Interviewer: This site on a dirigent protein from Amygdaloideae mixes greasy side chains with polar groups across strands and loops. How can a small helical binder cover the first kind while satisfying the second?

The target sequence is: MSSFQCFTLFTLYSTFFYSVDGIEVRKIIKSQQTEKTSHLHFFFHDILSGKNPSAVRIAGPLNSTITTFGATMMINDALTEKQEPTSKIVGRAQGLYSVAAQRDHEFALLVIMNFVFVEGIYKGSTISILGRNPVLNNVREMPIIGGTGLFRFARGYALAHTVWFNPTGDAIVEYNVFVSHF

The starting 65-residue minibinder is: DEEFARLMKAALEAMEKADRTQKPEDYEPLLKALEKAIKAAKTDVARAFFEDLLRIFRSRAELAQ

Co-folded model of the target and the binder:
Amino acid sequence: MSSFQCFTLFTLYSTFFYSVDGIEVRKIIKSQQTEKTSHLHFFFHDILSGKNPSAVRIAGPLNSTITTFGATMMINDALTEKQEPTSKIVGRAQGLYSVAAQRDHEFALLVIMNFVFVEGIYKGSTISILGRNPVLNNVREMPIIGGTGLFRFARGYALAHTVWFNPTGDAIVEYNVFVSHF
Amino acid sequence: DEEFARLMKAALEAMEKADRTQKPEDYEPLLKALEKAIKAAKTDVARAFFEDLLRIFRSRAELAQ
Repeated sequence: MSSFQCFTLFTLYSTFFYSVDGIEVRKIIKSQQTEKTSHLHFFFHDILSGKNPSAVRIAGPLNSTITTFGATMMINDALTEKQEPTSKIVGRAQGLYSVAAQRDHEFALLVIMNFVFVEGIYKGSTISILGRNPVLNNVREMPIIGGTGLFRFARGYALAHTVWFNPTGDAIVEYNVFVSHF
Repeated sequence: DEEFARLMKAALEAMEKADRTQKPEDYEPLLKALEKAIKAAKTDVARAFFEDLLRIFRSRAELAQ
């Protein structure tokens, strides 16, 4: 047993408590991990237009006069380093969002998506979001419910700020993500 | 296209201001921008979204009186 691993267990329960009467006590060795917080910044491109849209409607009313409640989009949205659509792609947002409010003074989305990183030190890792997005607020907060790879055990939050719209419904959203992970 | 981008930038700025100040007159630029956005919308999804926003912000402007 390495001295490092044994010393870590010592801080919780001393080896002095293990029996000396000949019974072997098997220890669970837990490696020490340092939790850190990372700040990620990128631009999310929700594109309904063109030959290869990144968002497609998969459910909800077909008639615009009924209200948007229940309208659901499947997304594979590019995440870029800068706001310009031609800037470096650093990841993808994959998932869906649904209009989840019916009141006249309220408009909010249910968001279920994964940020999938394709560049940099987090390449191959993901952050998972399940949250309420009240899009009429200037900045919207959604929780991190987990992640994979370097974001295993992740927690934290994402701040969304819409910076651009067009007439087809395309949108660019600035994300600031504050993720605690090991 | 550029005109719409300027319109939407102005709408976003007006939305932020109106929600911060809660003054009825600060909603007027936003309401005008949303009316233009509805006319300029090229998809049913976009038009429905802007119509929903217009209804909501008209209600907020009335409550700010």

Designer: We can compare each variant with the parent sequence, meaning the best design so far. All structures and binding effects here are computed, not measured.

Interviewer: Gain, loss or no change from Phe50→Ile with Ala64→Arg in the binder?

Designer: A large predicted gain, so this becomes the parent sequence. The starting design has no reliable placement on the target. Now Ile50, in helix 3, grazes target Pro167, while Arg64 has no lasting partner. Such sparse contacts don't explain the gain.

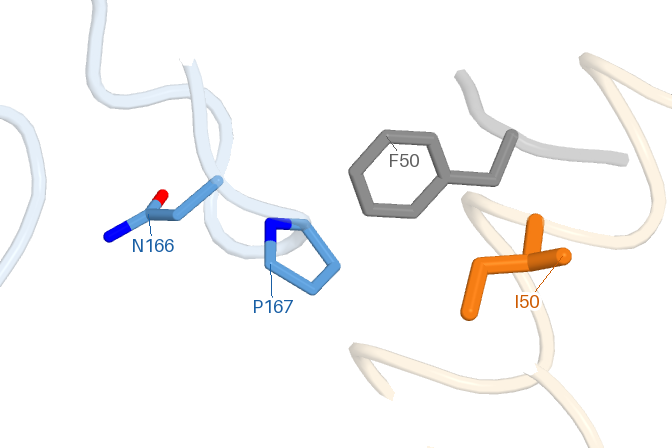
Phe50→Ile near target Asn166 and Pro167, with the old side chain gray, the new one orange and target residues blue. The close-ups each come from a single predicted structure, whose polar contacts are dashed; a bond that most other predictions lack is treated as absent in the text.

Interviewer: If Phe4→Val and Leu53→Lys were the only differences, would binding stay the same?

Designer: No, it is predicted to fall sharply. In the parent sequence, Phe4 in helix 1 rests on target Pro167, and Leu53 in helix 3 meets target Leu136 and Phe165. The variant cannot be placed reliably. Burying lysine's charge may be costly, though shrinking Phe4 could also matter.

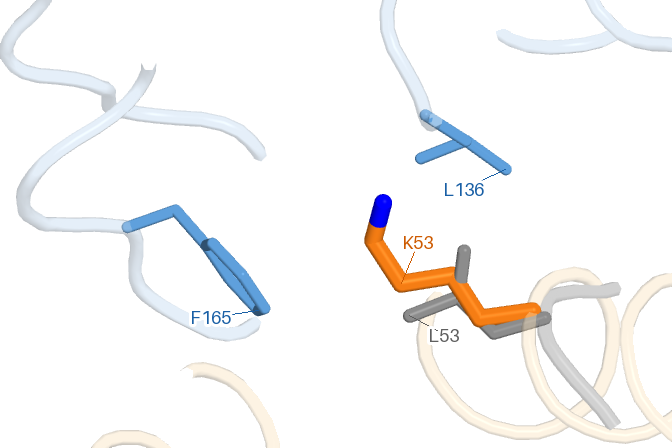
Leu53→Lys beside target Leu136 and Phe165.

Interviewer: Any binding penalty from Asp52→Leu with Arg55→Tyr?

Designer: Yes, a heavy predicted penalty. On helix 3, Asp52 hydrogen-bonds to target Thr65 and Thr67, and Arg55 forms a salt bridge with target Asp104. Leucine cannot make those bonds and tyrosine lacks the charge, which may be why no clear binding mode remains.

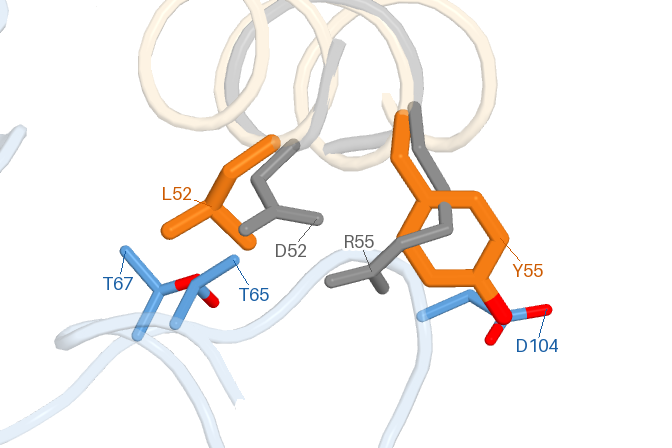
Asp52→Leu and Arg55→Tyr, overlaid on the parent pose, with target Thr65, Thr67 and Asp104.

Interviewer: Gain, loss or no change from Leu12→Val?

Designer: A large computed loss. Leu12, in helix 1, lies against target Val163 and Phe165, and with valine the docking becomes uncertain. Both are hydrophobic, so leucine's reach and shape probably matter on this strand.

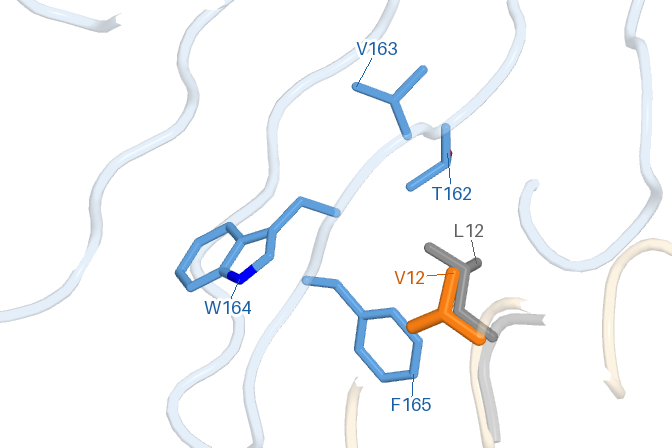
Leu12→Val beside target Thr162 through Phe165.

Interviewer: Would binding hold steady with only Asp19→Met and Ile50→Val?

Designer: No, the prediction drops steeply. Asp19, in helix 1, touches target Asn137 and Asn138 and hydrogen-bonds to the latter's backbone. The variant has no dependable pose. Methionine likely suits that polar loop poorly, while valine may give up Ile50's light touch on target Pro167.

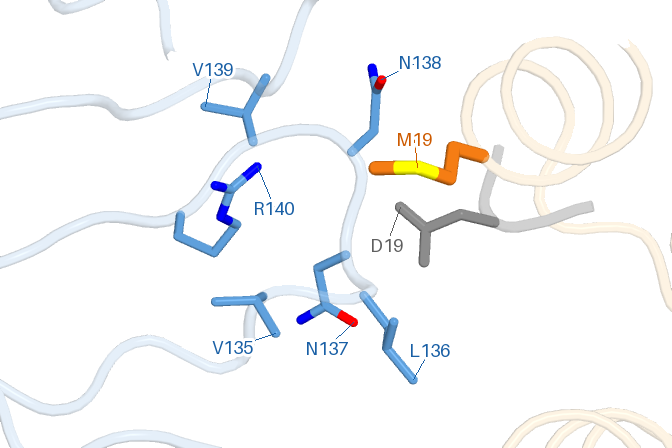
Asp19→Met beside target Val135 through Arg140.

Interviewer: Any penalty from Leu53→Met with Arg60→Phe?

Designer: Yes, a large one is predicted. Arg60, in helix 3, lies along target His105 and hydrogen-bonds to its backbone and to target Asn137. Phenylalanine cannot supply those bonds, and methionine may fit Leu53's hydrophobic patch less well. The variant's placement is unresolved, and either could be responsible.

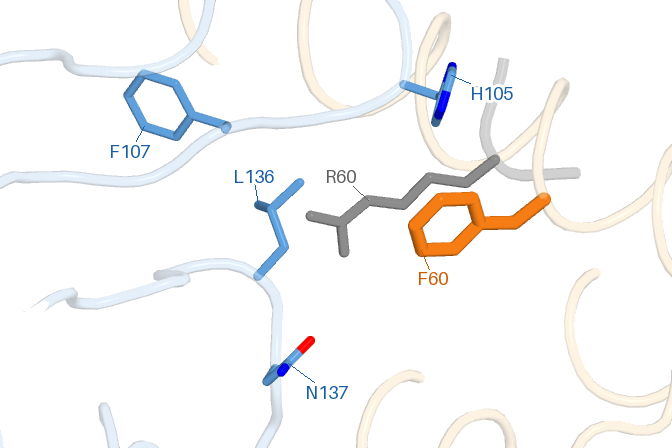
Arg60→Phe with target His105, Phe107, Leu136 and Asn137.

Interviewer: Gain, loss or no change from Asp19→Ser with Arg60→Val?

Designer: A large predicted loss, with no trustworthy complex. Both parent residues hydrogen-bond to target loops. Serine may be too short to replace aspartate, and valine has no polar group to offer.

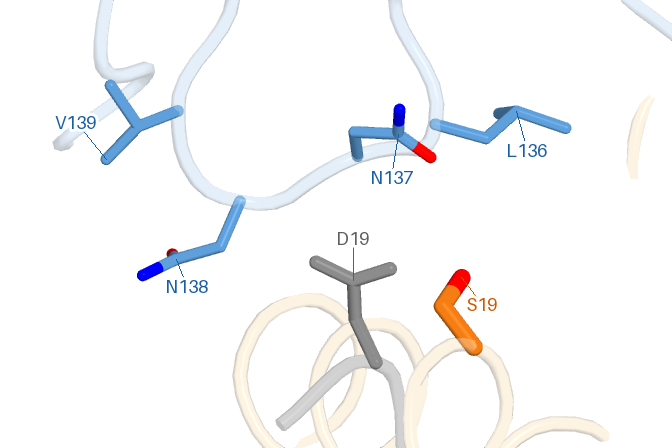
Asp19→Ser beside target Leu136 through Val139.

Interviewer: If only Ala46→Leu and Arg60→Lys differed, would binding be the same?

Designer: No, it is expected to weaken greatly. Ala46, in helix 3, sits against target Pro167, where leucine may crowd. Lysine keeps Arg60's charge but lacks its branched array of hydrogen-bond donors. Either might explain why the variant finds no convincing fit.

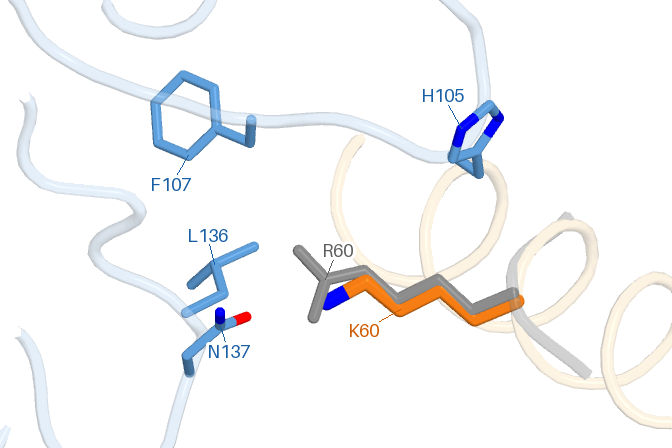
Arg60→Lys, overlaid on the parent pose, with target His105, Phe107, Leu136 and Asn137.

Interviewer: Any penalty from Ile56→Glu?

Designer: Yes, a severe computed penalty. Ile56, in helix 3, nestles against target Phe107 and Leu136, while the glutamate variant has no settled position. Putting a carboxylate against those nonpolar side chains probably costs it water without compensation.

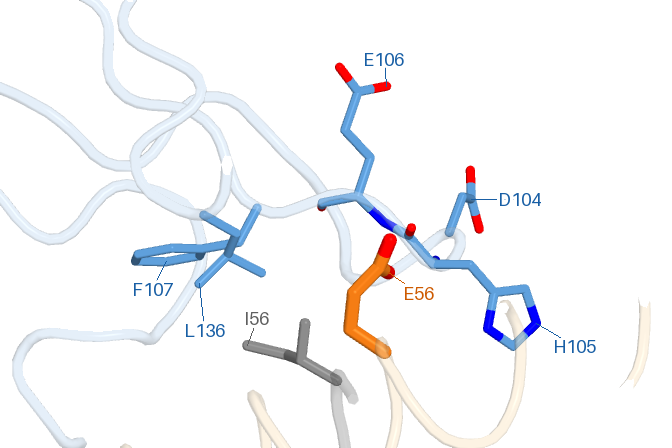
Ile56→Glu with target Asp104 through Phe107 and Leu136.

Interviewer: Gain, loss or no change from Leu12→Glu with Arg60→Trp?

Designer: A large predicted loss, leaving the pose uncertain. Glutamate brings charge to where Leu12 meets target Val163 and Phe165, and tryptophan is unlikely to reproduce Arg60's hydrogen bonds. Both may contribute.

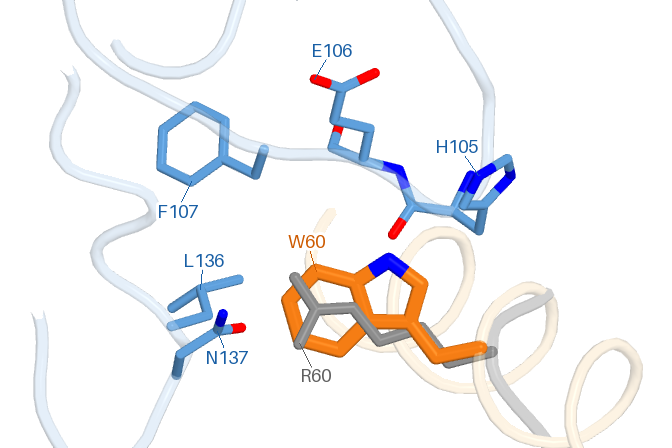
Arg60→Trp, overlaid on the parent pose, with target His105 through Phe107, Leu136 and Asn137.

Interviewer: If Glu16→His were the only difference, would binding remain the same?

Designer: No, predicted binding rises greatly, making this the parent sequence. At this helix 1 position, both residues touch target Asn138 and His161, but the hydrogen bond moves from His161 to the backbone of target Thr162. Binder Met15, Arg20 and Arg55 gain packing against target Leu136, Asn138 and Asp104 respectively, although Arg60 loses its bond to target His105. Histidine may let the whole binder seat more closely.

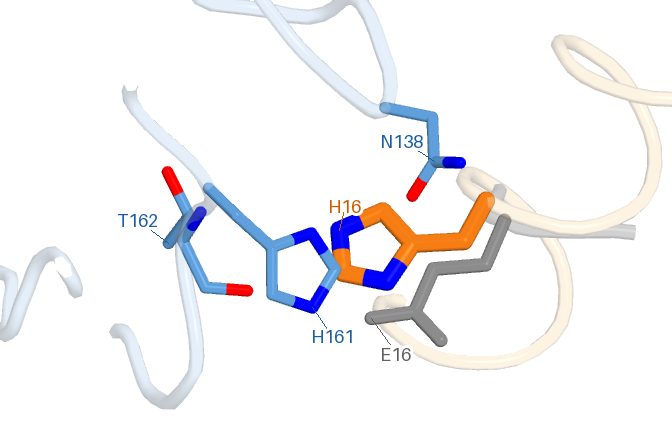
Glu16→His with target Asn138, His161 and Thr162.

Interviewer: Any penalty from Ala46→Leu alone?

Designer: Yes, a large predicted one. Leucine keeps alanine's contact with target Pro167 and also reaches target Thr168. More contact isn't necessarily a better fit, and this position seems to need a small side chain.

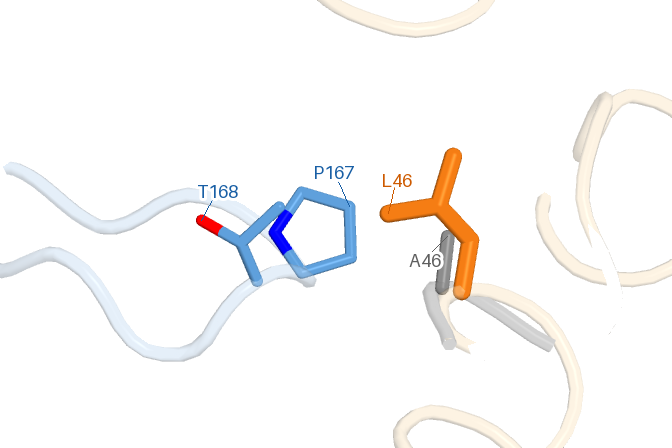
Ala46→Leu beside target Pro167 and Thr168.

Interviewer: Gain, loss or no change from Leu12→Phe with Arg55→Ala?

Designer: A large modelled loss. Phenylalanine touches the same target stretch as leucine, Thr162 through Phe165, but alanine gives up the salt bridge to target Asp104. Binder Phe49 and Asp52 also lose hold of target Ile66 and Thr65. The bulkier ring, the missing charge or both may shift the binder.

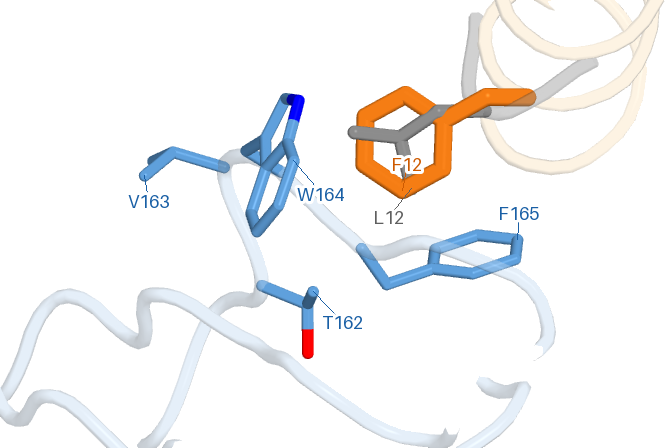
Leu12→Phe beside target Thr162 through Phe165.

Interviewer: Would binding stay the same with only Phe4→Met and Arg64→Ala?

Designer: No, it is predicted to increase, and both enter the parent sequence. Methionine rests on target Pro167 as phenylalanine does, and position 64 has no stable contact either way. Binder His16 gains packing against target Thr162 and Arg60 regains its bond to target His105, while Met15 leaves target Leu136. Flexible methionine may ease the fit, but its effect isn't isolated.

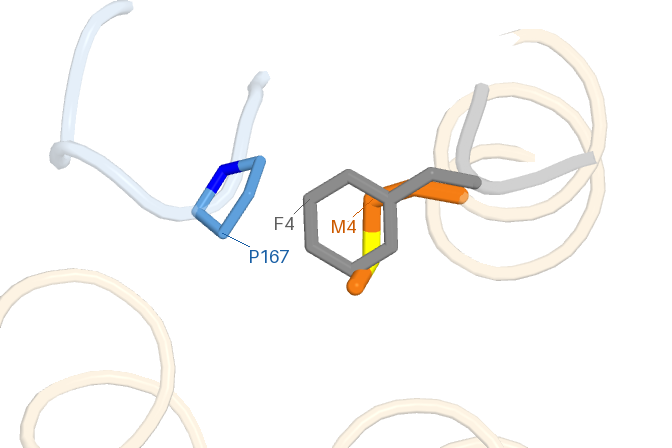
Phe4→Met beside target Pro167.

Interviewer: Any penalty from Asp19→Gln with Arg60→Val?

Designer: Yes, a clear predicted penalty. Glutamine keeps aspartate's contacts and adds a hydrogen bond to the backbone of target Leu136. Valine still touches target His105 but loses arginine's hydrogen bonds. Binder His16 gains hydrogen bonds, while it, Met15 and Arg20 each lose some packing. The losses apparently outweigh the additions.

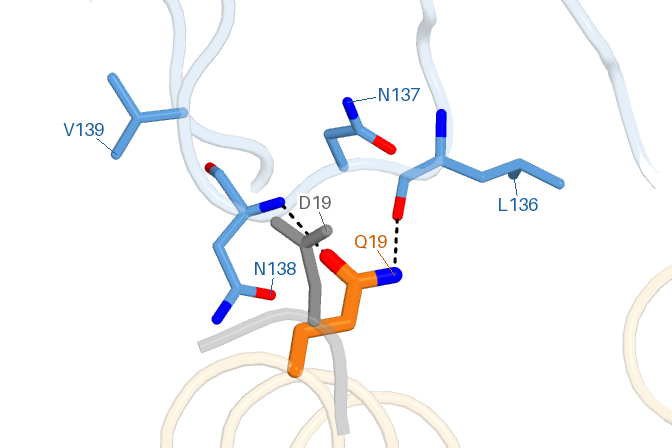
Asp19→Gln beside target Leu136 through Val139.

Interviewer: Which design ranks best overall?

Designer: The one carrying Phe4→Met, Glu16→His and Phe50→Ile. It is predicted to bind far better than the start, with a confidently modelled interface.

Its sequence is: DEEMARLMKAALEAMHKADRTQKPEDYEPLLKALEKAIKAAKTDVARAFIEDLLRIFRSRAELAQ

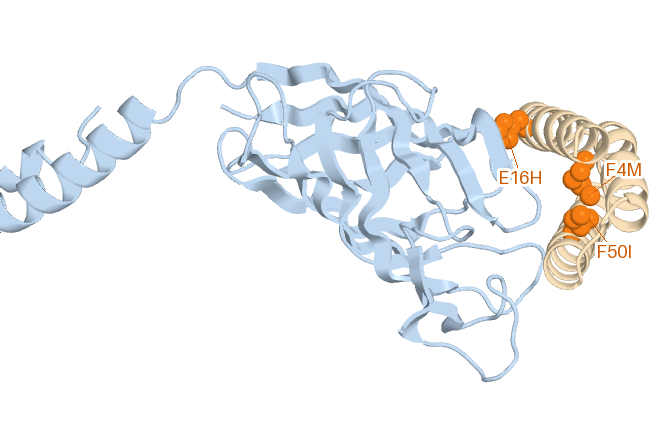
The final complex, with the target pale blue, the binder pale orange and side chains that differ from the start as orange spheres.

Interviewer: What does this target want from a binder?

Designer: The predictions favor a hydrophobic center built from helices 1 and 3. Binder Met8, Leu12, Met15, Phe49 and Leu53 gather around target Phe165. Binder Met4, Ile50 and a small Ala46 meet target Pro167, while Ile56 covers target Phe107 and Leu136.

Around that center, they favor matched polar partners: binder His16 against target His161 and Thr162, Asp19 at target Asn138, Asp52 at target Thr65 and Thr67, Arg55 at target Asp104, and Arg60 bridging target His105 and Asn137. Of these, only His16 is supported by a single substitution.

They disfavor charge in the hydrophobic center, a shorter side chain at binder position 12 and extra bulk at 46. Every variant replacing Arg60 also fares worse, though always alongside another substitution.